Mutating a nanobody against a septum formation family protein

The target was a septum formation family protein from Humibacillus xanthopallidus, possibly a single domain of it.

Target sequence: MLYITVVDCSATHDAEVTLRALLTGTRKWPGDDAVDAAAEARCNAAFASYVGVPFEQSRLETDFYTTDRTGWSAGDRRLICLVYDPDNTSLTRSLRGSHL

Starting nanobody, numbered sequentially rather than by an antibody scheme: QVQLVESGGGLVQPGGSLRLSCAASGFISSFRIMNWYRQVPGQGLEWVTSIGYSGSAKYADSVKGRFTVSRDNPKSTVSLQMNSLKPEDTGVYYCMAGRVFNPDNDHWGQGTQVTVSS

A model of the two together, with the target as the first chain:
Amino acid sequence: MLYITVVDCSATHDAEVTLRALLTGTRKWPGDDAVDAAAEARCNAAFASYVGVPFEQSRLETDFYTTDRTGWSAGDRRLICLVYDPDNTSLTRSLRGSHL
Amino acid sequence: QVQLVESGGGLVQPGGSLRLSCAASGFISSFRIMNWYRQVPGQGLEWVTSIGYSGSAKYADSVKGRFTVSRDNPKSTVSLQMNSLKPEDTGVYYCMAGRVFNPDNDHWGQGTQVTVSS
Repeated sequence: MLYITVVDCSATHDAEVTLRALLTGTRKWPGDDAVDAAAEARCNAAFASYVGVPFEQSRLETDFYTTDRTGWSAGDRRLICLVYDPDNTSLTRSLRGSHL
Repeated sequence: QVQLVESGGGLVQPGGSLRLSCAASGFISSFRIMNWYRQVPGQGLEWVTSIGYSGSAKYADSVKGRFTVSRDNPKSTVSLQMNSLKPEDTGVYYCMAGRVFNPDNDHWGQGTQVTVSS
């Protein structure tokens, strides 16, 4: 499991948060695939807003962090959408509005 | 869910070439990084190469300059061109669709055999 530390984008970093949100659903764990699908929909929209181009037209990559089954049962619904440059893991400027 | 199927394996002489293909039976999520791994006899599973939706590719040192990965996003396929093959490249080659920051939900193909025999 990756540990995500929030830093100023002018500091060296390897990814940026594009969205912090809450997923919806019942207390029953919906399964990894269902959680992934819901997250992907939210993160794809957030990517376009944040970067300035649709994901499918970008050279950047995106991913997300969600709670697991244990967290879901405990009421955790957090979603964190991320963007990263696969060719540069030591960013010192924000990817926001970069149109990359 | 996506089902991954590898093809293109076979028997080849040292110095020869093969082109592997990985086809999805459905849409591959564009968030996933596509990978090739190989199971070499007498060794564990070894990462070979990765390619993102954008076409950005990375290679293990043992294959750089000899192997080239590519992907055709409209066709949901990934290819691995293997040139200058060596006996140590022998193994079962697996295609894998994975997540960089959330690796617990990987999708694996069944594998295709590559044999490089002197």

All structures and binding outcomes here were computed, and none was measured.

The first variant combined F31L in CDR1 with F101E in CDR3, and the modelled interface deteriorated sharply. In the starting design, F31 lay against target residues E40, C43, N44, T62 and F64, while F101 rested on the target's D63, L82 and Y84. The variant could not be placed reliably. A carboxylate beside target D63 may have been repelled, but the two mutations could not be judged separately.

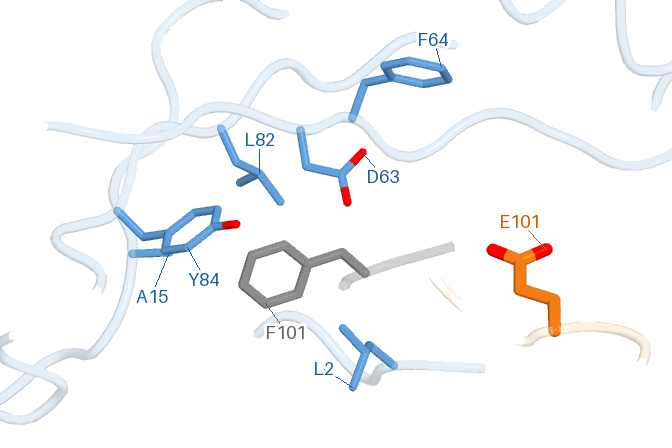
F101E laid onto the earlier pose near target D63, L82 and Y84, with the old side chain gray, the new one orange and target residues blue. Throughout, dashed lines are the polar contacts of just the one model drawn; the discussion ignores those that don't recur across predictions.

F31V with Y53H in CDR2, also made on the starting design, was computed to be highly favorable. The smaller V31 sat on the target strand at T62, D63 and F64. H53 kept the tyrosine's contact with target F55 and its backbone hydrogen bond to E61, and added hydrogen bonds to the target backbone at S58 and L60. Binder S30 gained a backbone bond to target E40, while binder S54 lost its hold on target E61. Histidine's ring nitrogens may suit that stretch of backbone, though either mutation could have driven the gain. This pair became the running best.

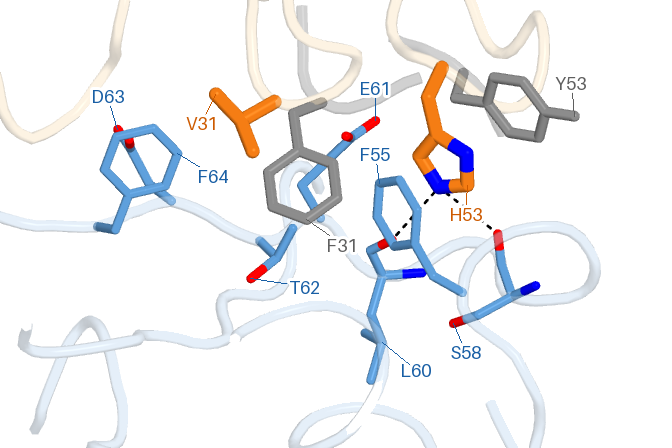
F31V and Y53H with target F55, S58 and L60 through F64.

S30R in CDR1 left the modelled interface about as good as before. Serine had hydrogen bonded to target E40 through both side chain and backbone, and had touched target F55. Arginine kept only the F55 contact and formed no salt bridge, despite the acids nearby. It was not carried forward.

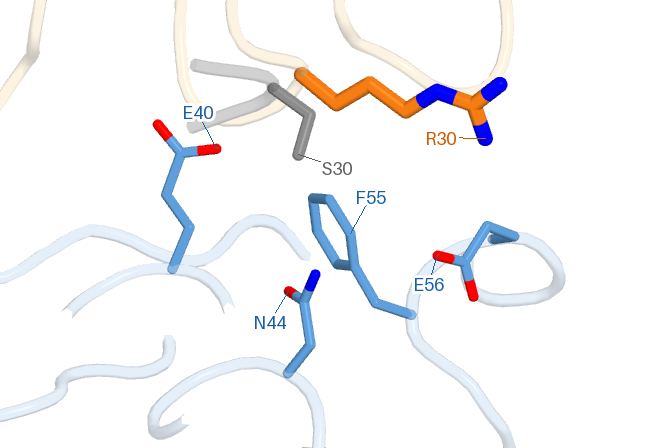
S30R beside target E40, F55 and E56.

F101S made the nanobody less likely to bind, by the model. In the running best, the phenylalanine covered target D14, A15, D63, Y65, L82 and Y84. Serine hydrogen bonded to target D63 and the F64 backbone and still touched Y65, but left the other four uncovered. The new polar bonds apparently could not repay the lost nonpolar packing.

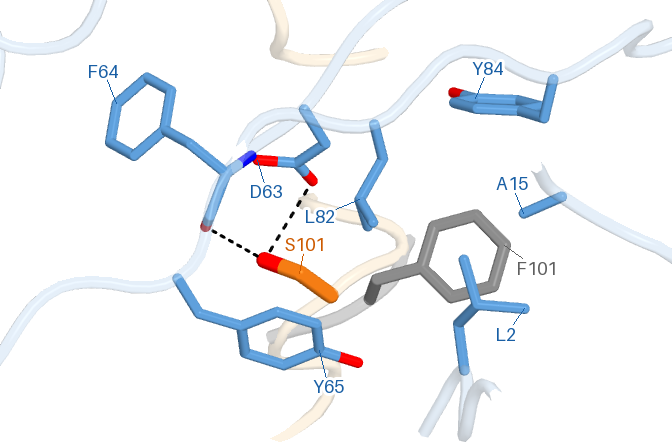
F101S among target A15, D63, Y65, L82 and Y84.

H53I together with F101H was computed to be very unfavorable, and the model settled on no reliable pose. Isoleucine cannot make the side-chain hydrogen bonds that H53 offered the target backbone, and histidine is smaller and more polar than the phenylalanine that covered target L82 and Y84. Either change could have been responsible.

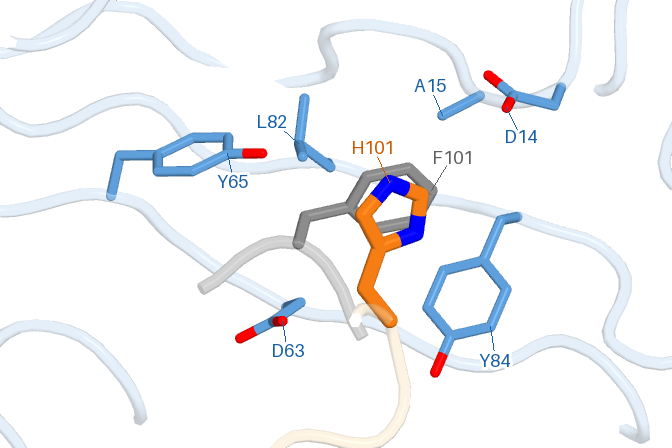
F101H near target D14, A15, D63, Y65, L82 and Y84.

With R99K in CDR3, the modelled interface deteriorated. Arginine had lain against target D63 and F64, forming a salt bridge to the first and a hydrogen bond to the backbone of the second. Lysine kept the salt bridge but exchanged F64 for target Y84. The pose shifted, and binder S30 lost its bonds to target E40. Positive charge alone seemed insufficient, probably because arginine's flat guanidinium group can pack and donate several hydrogen bonds at once.

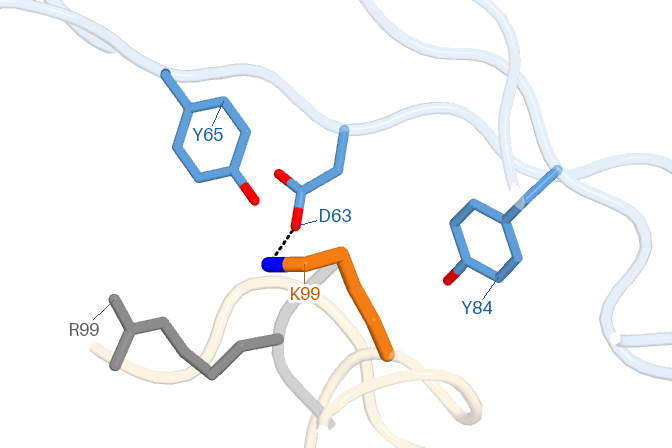
R99K with target D63, Y65 and Y84, the old binder laid onto the new pose.

I33H in CDR1 was computed to be unfavorable. Isoleucine had rested against target E61, whereas histidine gave that up for a hydrogen bond to target Y84. The nonpolar contact may have been worth more than a bond that water could also supply.

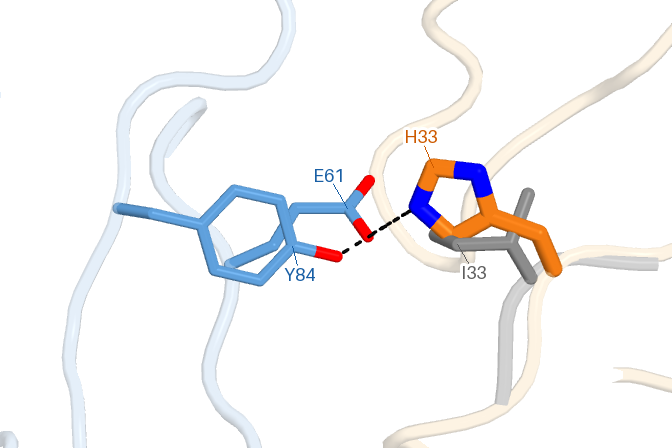
I33H with target E61 and Y84.

N102E in CDR3 left the nanobody much less likely to bind, by the model. Asparagine had only grazed target D63, and glutamate only brushed target L2, F64 and T66. Binder S29 lost its hydrogen bond to target E40, while binder R32 gained a salt bridge to target D36. These contacts hardly explain so large a drop, though added negative charge facing an acidic surface is a plausible cause.

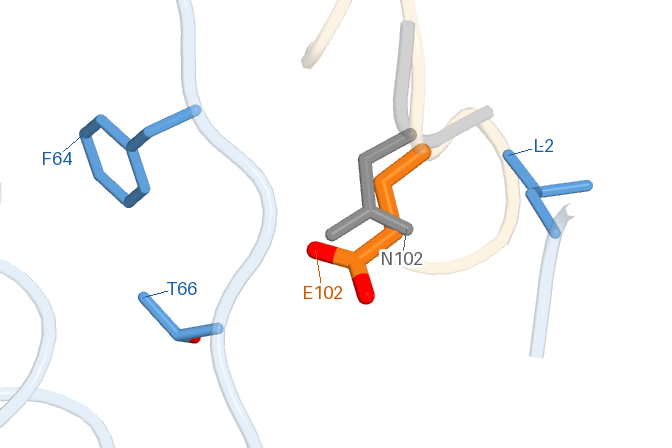
N102E near target L2, F64 and T66.

After F101N, the modelled interface deteriorated severely. Like serine, asparagine stayed on target D63 and Y65 and bonded to the F64 backbone, but lost D14, A15, L82 and Y84. This again suggested a need for a large hydrophobic side chain, although the contacts did not show why asparagine fared worse than serine.

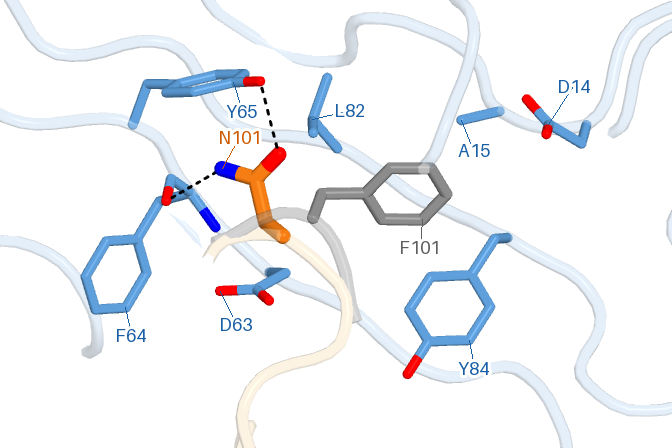
F101N among target D14, A15, D63, Y65, L82 and Y84.

K58H, on the CDR2 side, was computed to be roughly neutral. Histidine preserved the lysine's hydrogen bond to the backbone of target P86, leaned on that proline and added a bond to target D87. Extra contacts with this loop brought no predicted benefit, so the running best kept K58.

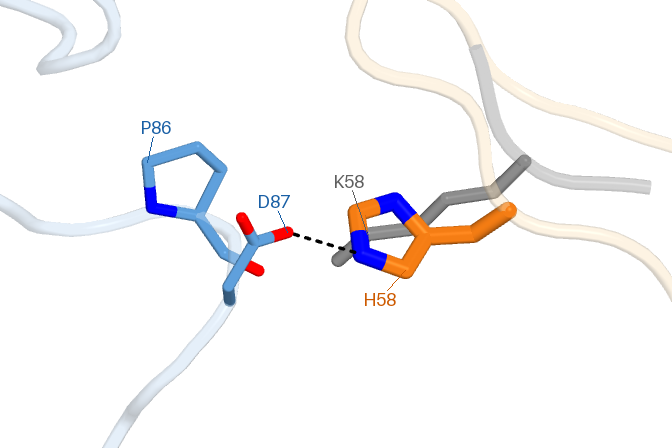
K58H beside target P86 and D87.

Pairing R99T with F101L made binding far less likely, by the model, and the nanobody adopted a different pose. Threonine touched only target Y84, abandoning the arginine's bonds to D63 and F64. Leucine reached target D14, A15 and Y84 but lost D63, Y65 and L82. Both positions thus let go of target D63, and the blame could not be divided between them.

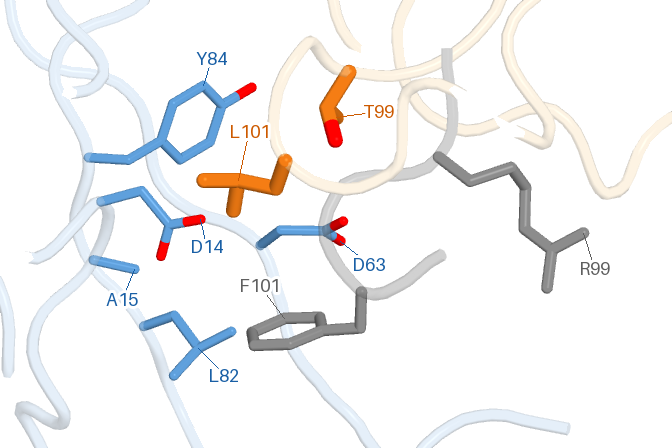
R99T and F101L with target D14, A15, D63, L82 and Y84, the old binder laid onto the new pose.

R32P in CDR1 caused the modelled interface to deteriorate. Arginine had made only a glancing contact with target D36, and proline made no lasting one. The larger change was next door, where binder V31 came off target T62, D63 and F64. Proline's restricted backbone may have reshaped the loop, and new contacts from binder N105 to target D32, D33 and D36 did not compensate.

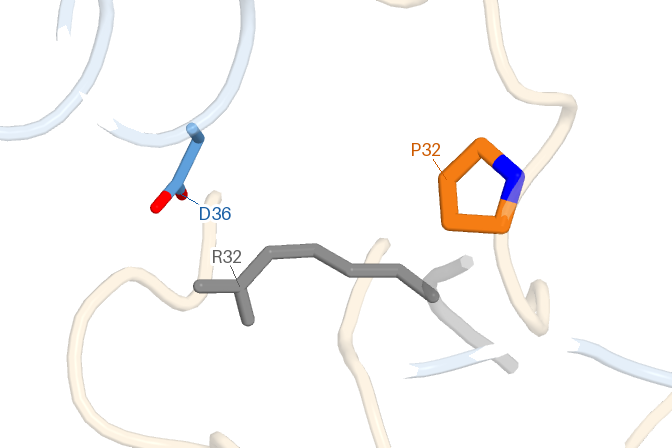
R32P near target D36.

S30E was computed to be unfavorable. The serine's bonds to target E40 and its contact with F55 disappeared, the glutamate found no stable partner, and the pose changed. Since arginine had been tolerated here, repulsion from target E40 and E56 seemed a likelier cause than size.

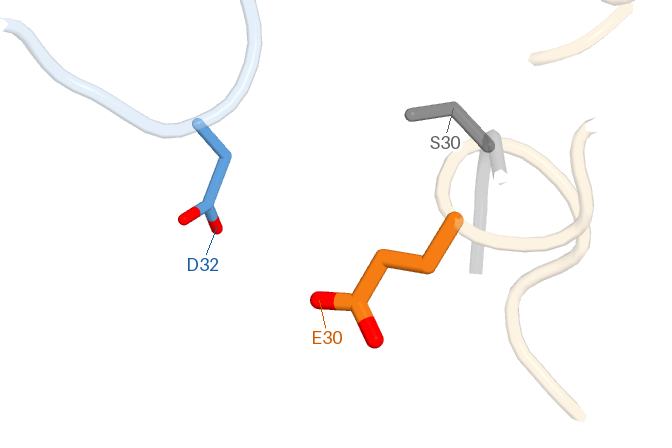
S30E with target D32, the old binder laid onto the new pose.

With V31Q, the modelled interface improved. Valine had sat on target T62, D63 and F64. Glutamine kept T62, reached target E40 and F55, and hydrogen bonded to the E40 backbone. Around it, binder R32 formed a salt bridge with target D36, binder R99 switched its salt bridge from target D63 to E40, and binder N105 bonded to target D33, although binder S30 released E40. A slim side chain with a polar tip appeared to suit this spot between helix and strand. V31Q joined the running best.

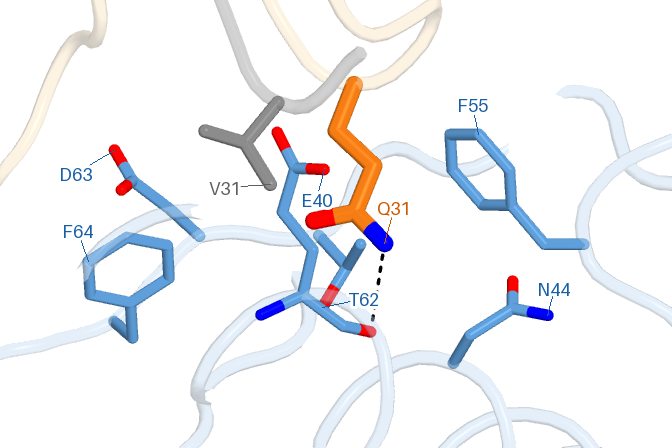
V31Q among target E40, F55, T62, D63 and F64.

F101S, now on the Q31 background, was computed to be unfavorable. Serine again bonded to target D63 and the F64 backbone while losing A15, L82 and Y84. Binder R99 also slipped off target D63, and binder V100 off target Y84, suggesting that the phenylalanine helped seat its CDR3 neighbors.

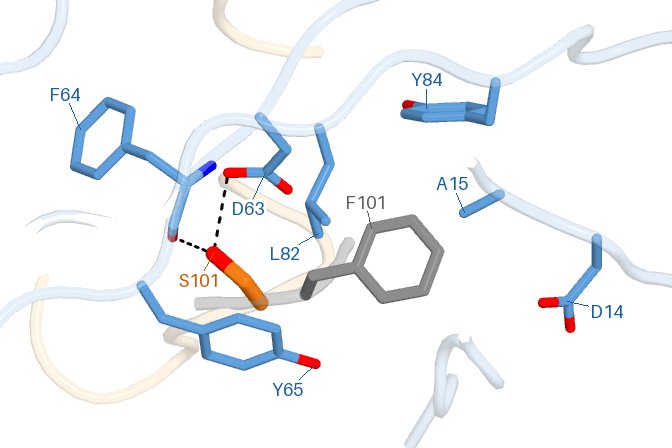
F101S on the Q31 background, with target A15, D63, F64, L82 and Y84.

Q31W made the design less likely to bind, by the model. Tryptophan touched target E40, F55 and T62 as glutamine had, and added F64, but lacked the hydrogen bond to the E40 backbone. Binder R99 swung back from target E40 to D63, and binder N105 lost its bond to target D33. Extra bulk was apparently no substitute for the polar network around glutamine.

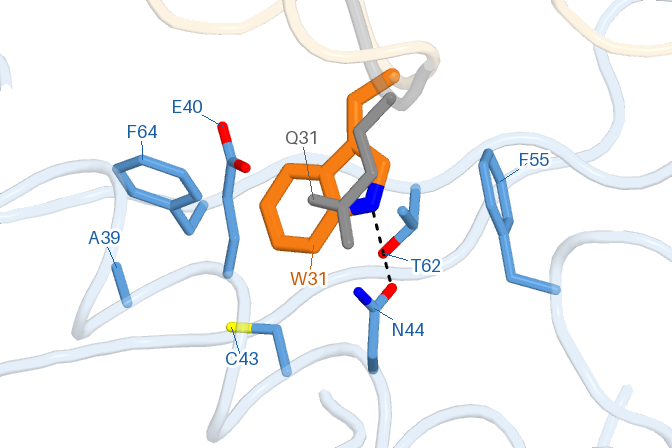
Q31W among target E40, F55, T62 and F64.

S30H was computed to be favorable. With Q31 in place, the serine had been making only faint contact with target F55. Histidine lay against target E56 and hydrogen bonded to it, and in CDR3 binder H107 gained a bond to target D33. The imidazole seemed to have the reach and the donor group to engage E56, a contact that arginine and glutamate had not made on the earlier background. S30H was added to the running best.

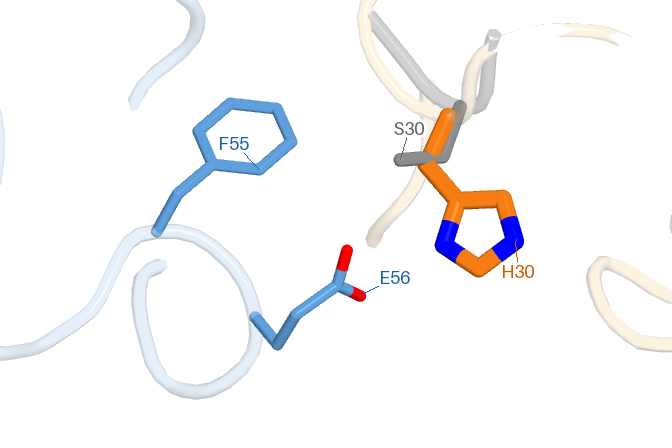
S30H beside target F55 and E56.

With R99G, the modelled interface deteriorated greatly. Arginine had spanned target E40, D63 and F64, with a salt bridge to E40, while glycine scarcely reached D63. Binder R32 picked up a salt bridge to target E40, but binder S56 lost target D87 and binder N105 lost target D32 and D33. Removing the side chain, and perhaps loosening CDR3, seemed to disturb the interface well beyond this position.

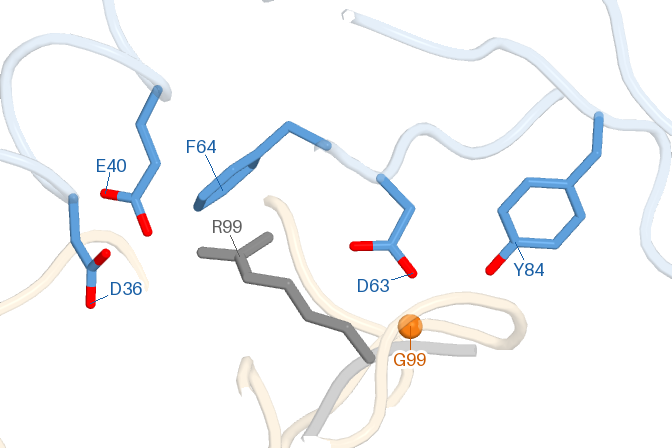
R99G near target D36, E40, D63, F64 and Y84.

The best design overall carried S30H, F31Q, Y53H and no other changes. It had a confidently predicted interface and was far more likely to bind than the starting nanobody, by the model.

Final sequence: QVQLVESGGGLVQPGGSLRLSCAASGFISHQRIMNWYRQVPGQGLEWVTSIGHSGSAKYADSVKGRFTVSRDNPKSTVSLQMNSLKPEDTGVYYCMAGRVFNPDNDHWGQGTQVTVSS

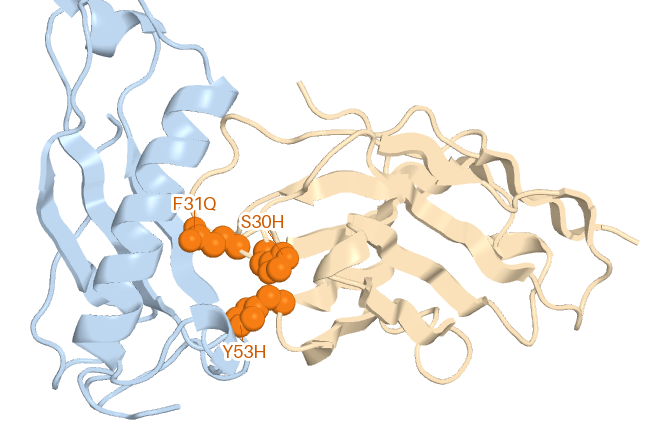
The whole final complex, with the target pale blue, the binder pale orange and the side chains that differ from the start as orange spheres.

The predictions favor a binder anchored by CDR3 on the target strand around D63. They favor phenylalanine at binder position 101, covering target A15, Y65, L82 and Y84, and arginine at 99, combining packing with a salt bridge to target E40 or D63. In CDR1, they favor histidine at 30 to bond with target E56, glutamine at 31 to bond with the target E40 backbone, and nonpolar isoleucine at 33 against target E61. Histidine at 53 appears to suit the target backbone around F55 and S58, though its contribution was never isolated, and position 58 accepts either lysine or histidine.

On this acidic face, the predictions argue against glutamate at binder positions 30 and 102, small polar residues at 101, and lysine or glycine at 99. They also disfavor tryptophan at 31, proline at 32 and histidine at 33.